Shaping an antibody against the molybdopterin synthase sulfur carrier subunit

We start with an antibody Fv that sits across strands and loops of its target, the molybdopterin synthase sulfur carrier subunit.

The target sequence: MIRVLLFAHLKEQLNRSELTIEREKMTVKDLKEELEKTYLLSQAASLMIAVNEEFVTDQEVIRAGDVVALIPPVSGG

The starting design: VH: EVQLVQSGAEVKKPGSSVKVSCKASGYNFTRLFLHWVRQAPGQGLEWIGYIIVLFGIPKYAQKFQGRVTLTSDKSTSTAYMELSSLRSEDTAVYYCARLEITLASFPVWGQGTTVTVSS VL: DIQMTQSPSSLSASVGDRVTITCRASEHDDTYASWYQQKPGKVPKLLIYNTNSLQEGVPSRFSGSGSGTDFTLTISSLQPEDVATYYCQHGYFLPYTFGQGTRLEIK

Predicted complex (target, then binder):
């Protein structure tokens, strides 16, 4: 299982602090597409992603047992 | 072993700028979530901002917006904080620190850089 | 920016006393807080993360609790080496602010 941590407005939009995805592996890009399609997060493409405490690009592979953090981009004040 | 090592103490005049360095070792530098915090003598900790090195994206606290610039140099694994238009109230110890996302906290700190602004 | 307000700003207590320091966030975001100990001339040391999780190597007399916007650090039996300034901190997700600090002294 892949744990996906939600923060700030994402936590409020989905009414939960984390998601669990039951896959052996997926790319960060695949995750962003699933967030848009399944969870209706229209801004998913702009998220910054950290896997196991390290920021990663869209090409990085996420595997079962990983902890993924969704970091929304900071909007200007 | 993971370490953040900062540049040495600086004495500056009002109106000038200071650039503090923070060298990371034992980390994959490009993947760090690096923050800057300062502490004036006898005062509390004050968050300045962060930089996400991989993306080159900084964020600043409102108080410092327009005076602070956070940058990094991947070839030397070194992050920089530059503070301009210095005033006496900018006298402080400046820290770099690594955020641990799953802890939502800073378990690793640099040793601090004392910046003194005096006329 | 989220504000973290600590109380008291300073306190004195005797060795063996139970000490309580509180922290209030200006808005509800993650329901988590962290606590740091800082001794003079030293860098801050992480004590408690995720509101109630004890950092490795920290004595068990330290504990954290809280929910919503209200958080508490407790020292169950004050020791001489606990003389320090204590800071709370709310979340990594913007802004990453600290409380103003609580100076703890021995009577």
């Amino acid at each position: 299982m892949i744990r996906v941590l939600l923060f700030a407005h994402l936590k409020e939009q989905l009414n939960r602090s984390e998601l669990t995805i039951e896959r052996e592996k997926m790319t960060v890009k695949d995750l962003k597409e699933e967030l848009e399609k399944t969870y209706l997060l229209s801004q998913a493409a702009s998220l910054m992603i950290a896997v196991n405490e390290e920021f990663v690009t869209d090409q990085e592979v996420i595997r079962a047992g990983d902890v993924v953090a969704l970091i929304p981009p900071v909007s200007g004040g | 072993e993971v370490q953040l090592v900062q540049s040495g103490a600086e004495v500056k005049k009002p109106g000038s700028s200071v650039k503090v360095s923070c060298k990371a070792s034992g980390y994959n530098f490009t993947r760090l979530f690096l923050h800057w915090v300062r502490q004036a003598p006898g005062q509390g900790l004050e968050w300045i901002g962060y930089i996400i090195v991989l993306f080159g994206i900084p964020k600043y606290a409102q108080k410092f917006q327009g005076r602070v610039t956070l940058t990094s140099d991947k070839s030397t694994s070194t992050a920089y904080m530059e503070l301009s238009s210095l005033r006496s109230e900018d006298t402080a110890v400046y820290y770099c620190a690594r955020l641990e996302i799953t802890l939502a906290s800073f378990p690793v700190w640099g040793q601090g850089t004392t910046v003194t602004v005096s006329s | 920016d989220i504000q973290m307000t600590q109380s008291p700003s300073s306190l004195s207590a005797s060795v063996g006393d139970r000490v309580t320091i509180t922290c209030r966030a200006s808005e509800h975001d993650d329901t988590y807080a962290s606590w740091y100990q800082q001794k003079p001339g030293k860098v801050p040391k992480l004590l408690i993360y995720n509101t109630n999780s004890l950092q490795e190597g920290v004595p068990s007399r330290f504990s954290g609790s809280g929910s919503g916007t209200d958080f508490t650090l407790t020292i169950s039996s004050l020791q001489p080496e606990d003389v320090a300034t204590y800071y709370c901190q709310h979340g990594y997700f913007l802004p990453y602010t600290f409380g103003q600090g609580t100076r703890l002294e021995i009577k």

Numbering runs sequentially along each chain, without an antibody convention. All structures and binding outcomes here are computed, and none has been measured.

The heavy-chain loops surround target Phe55 and Met48 and reach the target's acidic Glu53, Glu54 and Glu60. The light-chain loops meet target Phe7, Ala8 and Lys11. Each new design is made from the best so far, which I call the parent.

Carrying heavy-chain Leu32→Tyr, Phe33→Ala and Glu100→Arg with light-chain Pro95→Leu, the binder forms a much stronger predicted interaction than the parent. Heavy-chain Tyr32 hydrogen-bonds to target Glu54, and Arg100 replaces an acid that lay close to target Glu53. Heavy-chain Ala33 gives up most of the packing against target Phe55, and light-chain Leu95 makes no lasting contact. Relieved repulsion and the new bond plausibly help, though no substitution is tested alone. This becomes the parent.

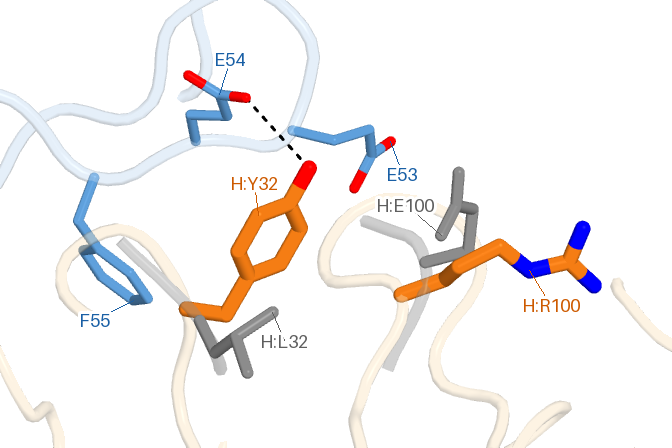
Heavy-chain Leu32→Tyr and Glu100→Arg, with old side chains gray, new ones orange, and target Glu53, Glu54 and Phe55 blue. In every panel, a dashed line is a polar contact in that particular model; the text follows the consensus of the predictions, so the two can differ.

The design with light-chain Asp30→Asn and Ala33→Val is a predicted hit comparable to the parent. Light-chain position 30 loses its salt bridge to target Lys11, and position 33 stays out of contact. That bridge appears dispensable, and the parent stays.

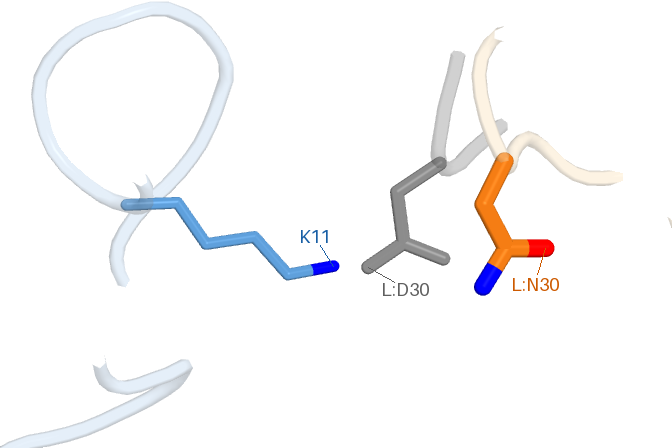
Light-chain Asp30→Asn near target Lys11.

Heavy-chain Arg31→Asp with Lys59→Gln renders the binder far less potent in the prediction. Heavy-chain Arg31 formed salt bridges with target Glu54 and Glu60. Aspartate keeps the backbone hydrogen bond to target Phe55 but sets a negative charge beside target Glu54, which also loses its bond to heavy-chain Tyr32. The charge reversal probably outweighs the new packing of heavy-chain Gln59 against target Val74.

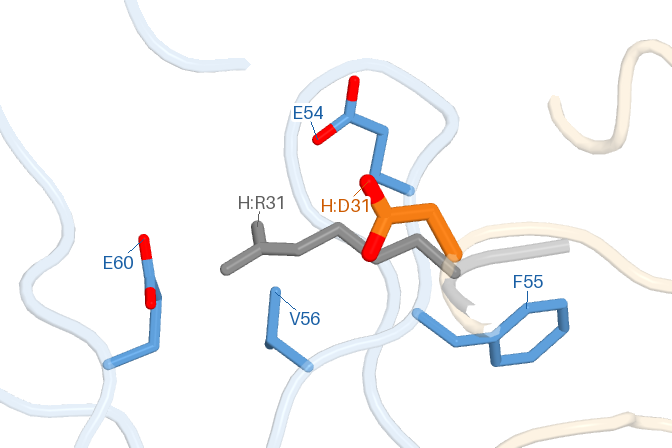
Heavy-chain Arg31→Asp with target Glu54, Phe55 and Glu60.

We try heavy-chain Tyr32→Trp and Arg100→Ile, and modelled binding holds steady. Tryptophan still lies against target Glu53 and Glu54, without tyrosine's hydrogen bond. Isoleucine only grazes target Glu53, as arginine did. This suggests that neither that bond nor the positive charge is essential in this parent, which we keep.

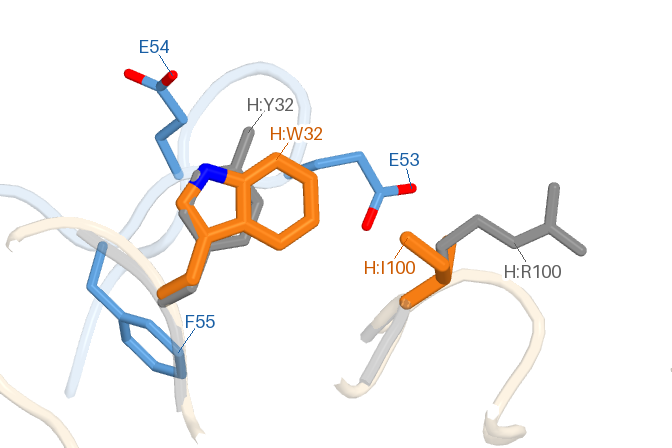
Heavy-chain Tyr32→Trp and Arg100→Ile with target Glu53 and Glu54.

Consider heavy-chain Leu54→Phe and light-chain Leu94→Ile. Relative to the parent, predicted affinity is lowered. Phenylalanine covers the same target stretch as leucine, Phe55 through Thr57, and isoleucine picks up target Ala8. Elsewhere, heavy-chain Arg31 loses its salt bridge to target Glu60, which may account for the decline.

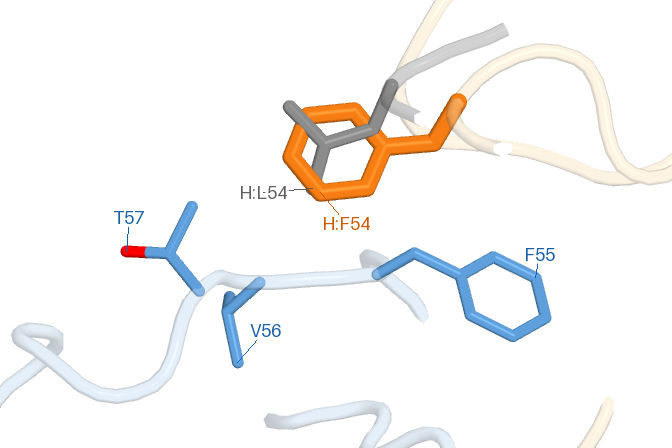
Heavy-chain Leu54→Phe with target Phe55, Val56 and Thr57.

Now take heavy-chain Leu54→Asn and Ile101→Leu, which together worsen computed binding. Asparagine trades packing against target Phe55 and Val56 for a hydrogen bond to the target backbone. Leucine retains contact with target Phe55 and Ile71 but loses the backbone hydrogen bond to target Glu53. Either loss could be responsible.

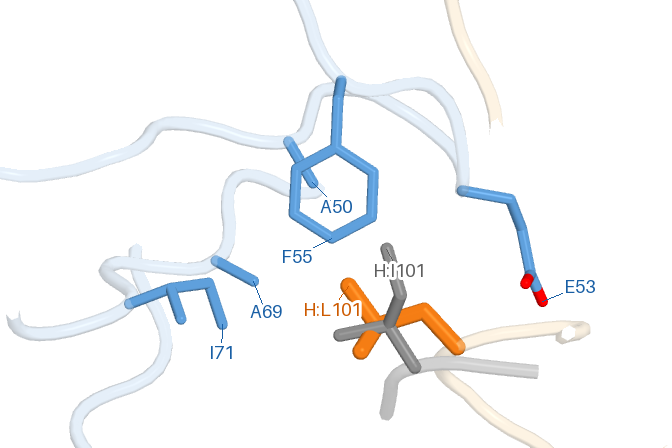
Heavy-chain Ile101→Leu among target Glu53, Phe55 and Ile71.

With heavy-chain Lys59→Leu and light-chain Tyr32→Gln, the binder forms a predicted interaction that matches the parent's. Leucine rests against target Val74, which lysine only brushed, while light-chain position 32 has no stable contact either way. The added packing seems to count for little, and the parent stands.

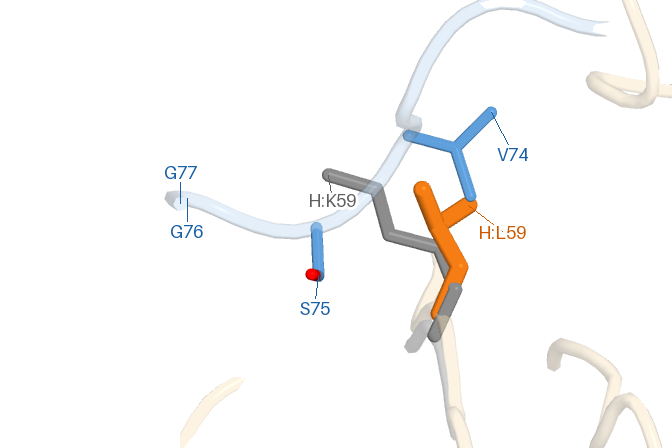
Heavy-chain Lys59→Leu near target Val74 and Ser75.

The design with heavy-chain Ile57→Ala and light-chain Phe93→Gly is a stronger predicted hit than the parent. Both substitutions remove contact: isoleucine had grazed target Met48, and phenylalanine had leaned on target Phe7, Ile71 and Pro72. Elsewhere, heavy-chain Arg100 gains a salt bridge to target Glu53 and heavy-chain Phe55 meets the target's own Phe55, though heavy-chain Tyr32 loses its hydrogen bond. Perhaps less bulk lets the loops settle better. This becomes the parent.

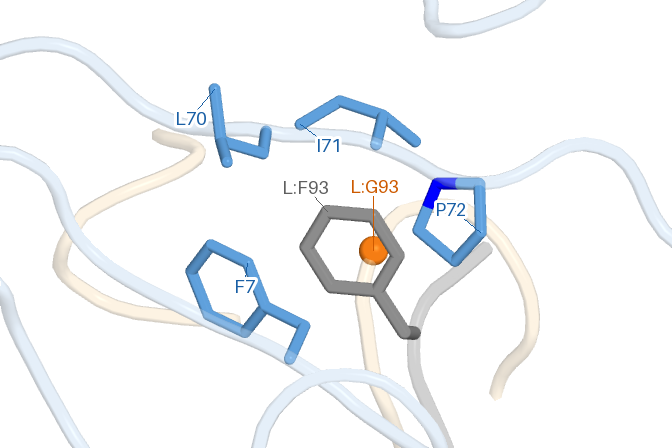
Light-chain Phe93→Gly with target Phe7, Ile71 and Pro72.

Heavy-chain Ile52→Phe with Ile101→Arg makes the binder far less potent, as computed. No reliable pose emerges, so the new contacts are unknown. In the parent, heavy-chain Ile52 touches target Phe55, and Ile101 sits against target Ala69 and Ile71. Extra bulk and a charge may both fit poorly on so nonpolar a surface.

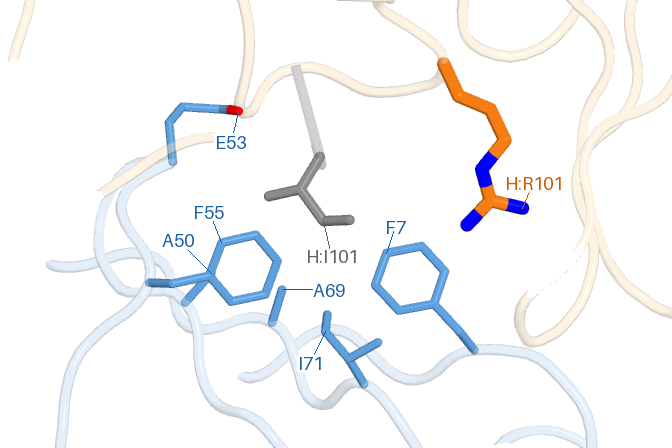
Heavy-chain Ile101→Arg, laid onto the parent's pose, with target Phe55, Ala69 and Ile71.

We try heavy-chain Phe55→Trp and light-chain Gly93→Met, and modelled binding drops. Tryptophan keeps the contacts with target Met48 and Phe55, while methionine adds target Ala8, Pro72 and Val74. Heavy-chain Arg100, however, stops packing against target Glu53, so the larger side chains may disturb the fit elsewhere.

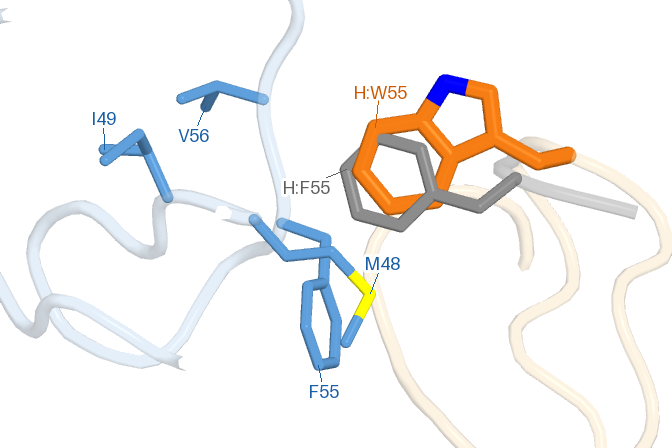
Heavy-chain Phe55→Trp with target Met48 and Phe55.

Consider heavy-chain Leu103→Thr and light-chain Gly93→Tyr. Predicted affinity is neither raised nor lowered. Threonine loses a faint contact with target Glu53, while tyrosine lies against target Phe7, Ala8 and Pro72. Heavy-chain Tyr32 regains its hydrogen bond as Arg100 loses its salt bridge. Gains and losses seem to cancel, and we keep the parent.

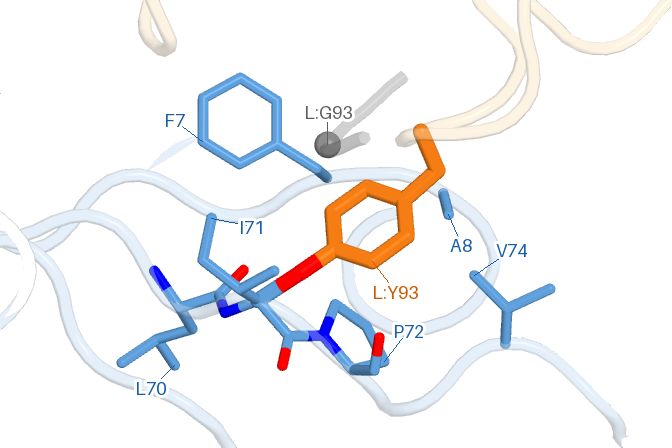
Light-chain Gly93→Tyr with target Phe7, Ala8 and Pro72.

Now take light-chain Asp30→Leu and Tyr32→Glu, which together improve computed binding. Aspartate's salt bridge to target Lys11 gives way to packing and a backbone hydrogen bond with the same residue. Lysine's long hydrocarbon stem could suit leucine. The glutamate makes no persistent contact, though a longer-range attraction to that lysine is possible. This becomes the parent.

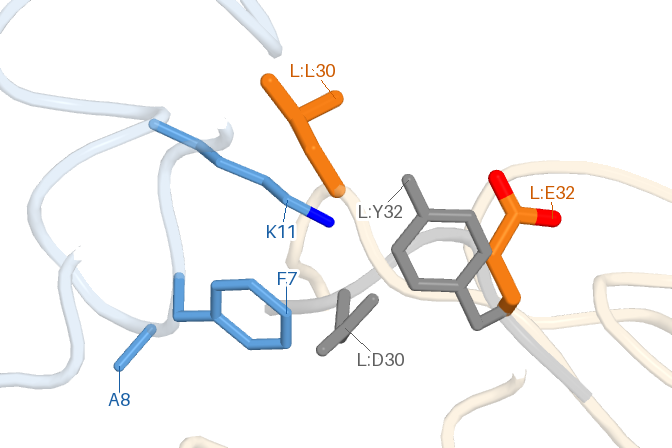
Light-chain Asp30→Leu and Tyr32→Glu with target Phe7, Ala8 and Lys11.

Carrying heavy-chain Leu54→Ile and Ile101→Tyr with light-chain Leu94→Ile and Leu95→Lys, the binder forms a much weaker predicted interaction than the parent. Heavy-chain Tyr101 reaches target Ala50 but leaves target Phe55, and both it and heavy-chain Thr102 lose their backbone hydrogen bonds to target Glu53. Heavy-chain Ile54 lets go of target Thr57, and light-chain Ile94 of target Ile71, while the lysine still touches target Val74. The ring may be too large for its site, but the blame cannot be separated.

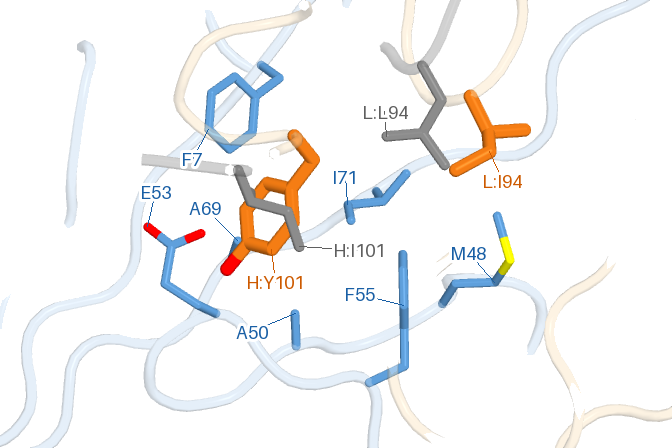
Heavy-chain Ile101→Tyr and light-chain Leu94→Ile with target Met48, Glu53, Phe55 and Ile71.

The design with heavy-chain Phe55→Ile and Arg100→Gly is a far weaker predicted hit than the parent. Isoleucine holds target Met48 but loses target Phe55, and glycine cannot form the salt bridge to target Glu53. The binder shifts on the target, and light-chain Tyr92 loses its hydrogen bond to the backbone of target His9. Glycine's flexibility may add to the cost.

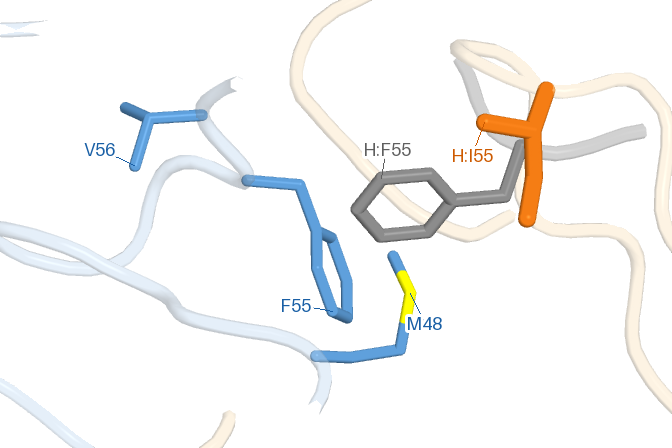
Heavy-chain Phe55→Ile with target Met48, Phe55 and Val56.

Heavy-chain Tyr50→Phe with Ile52→Gly renders the binder far less potent in the prediction. The tyrosine had only skimmed target Met48, whereas the isoleucine pressed against target Phe55, and neither replacement holds a contact. Light-chain Leu94 also comes away from target Phe55. A gap beside that ring seems the likeliest cause.

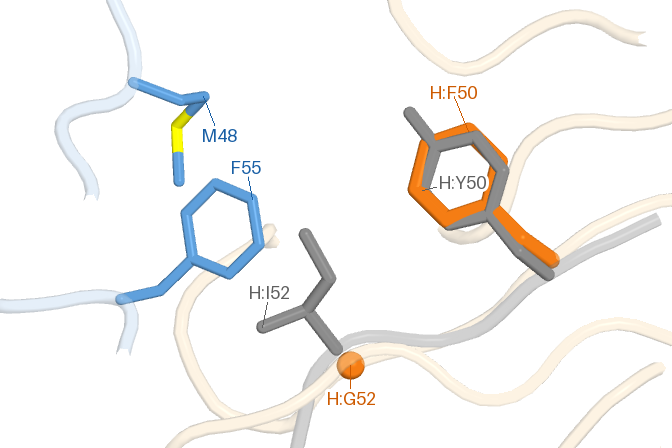
Heavy-chain Ile52→Gly and Tyr50→Phe with target Met48 and Phe55.

We try heavy-chain Asn28→Gln, Arg31→Phe and Arg100→Ile with light-chain Tyr92→Glu, and modelled binding drops sharply. Heavy-chain position 28 remains marginal, but removing the arginines erases the salt bridges to target Glu53, Glu54 and Glu60. Light-chain Glu92 keeps target Ala8 while losing His9 and Val74, and the pose moves. Lost charge pairing probably contributes, alongside the lost tyrosine contacts.

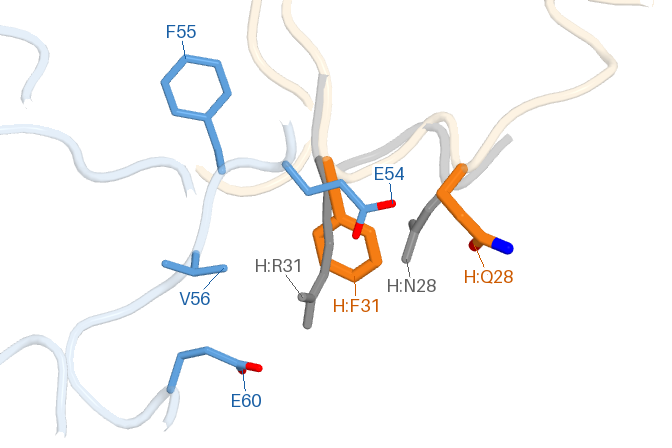
Heavy-chain Arg31→Phe and Asn28→Gln with target Glu54, Phe55 and Glu60.

The best design overall carries heavy-chain Leu32→Tyr, Phe33→Ala, Ile57→Ala and Glu100→Arg, with light-chain Asp30→Leu, Tyr32→Glu, Phe93→Gly and Pro95→Leu. Its interface is confidently modelled, and it is predicted to bind far better than the start.

Its sequence: VH: EVQLVQSGAEVKKPGSSVKVSCKASGYNFTRYALHWVRQAPGQGLEWIGYIIVLFGAPKYAQKFQGRVTLTSDKSTSTAYMELSSLRSEDTAVYYCARLRITLASFPVWGQGTTVTVSS VL: DIQMTQSPSSLSASVGDRVTITCRASEHDLTEASWYQQKPGKVPKLLIYNTNSLQEGVPSRFSGSGSGTDFTLTISSLQPEDVATYYCQHGYGLLYTFGQGTRLEIK

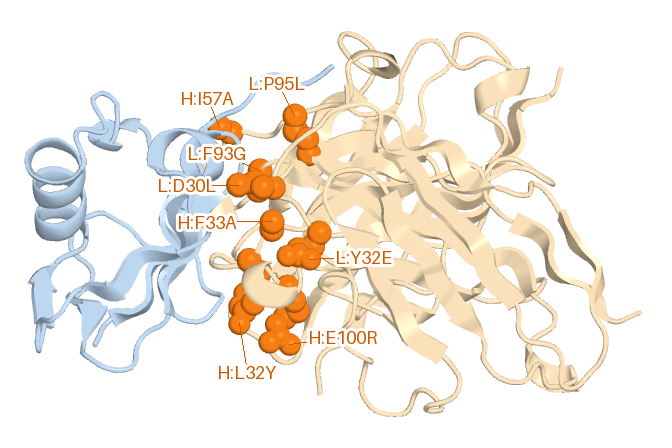
The whole final complex, with the target pale blue, the binder pale orange, and side chains that differ from the start as orange spheres.

So what does this target want? Because substitutions always came in groups, each preference is an inference. Facing target Glu53, Glu54 and Glu60, the predictions favor arginine at heavy-chain 31, an aromatic ring at heavy-chain 32, and backbone hydrogen bonds from heavy-chain Ile101 and Thr102. Arginine also suits heavy-chain 100, although isoleucine is tolerated in a parent that lacks the salt bridge there.

Over the nonpolar patch around target Met48, Phe55 and Ile71, they favor closely fitted hydrophobic side chains: heavy-chain Ile52, Leu54, Phe55 and Ile101, and light-chain Leu94. Toward target His9 and Lys11, they favor light-chain Tyr92 and Leu30. Light-chain 93 needs no large side chain, though tyrosine is tolerated.

The predictions argue against acids beside the target's glutamates, against bulk or charge at heavy-chain 101, and against stripping or reshaping the side chains around target Phe55.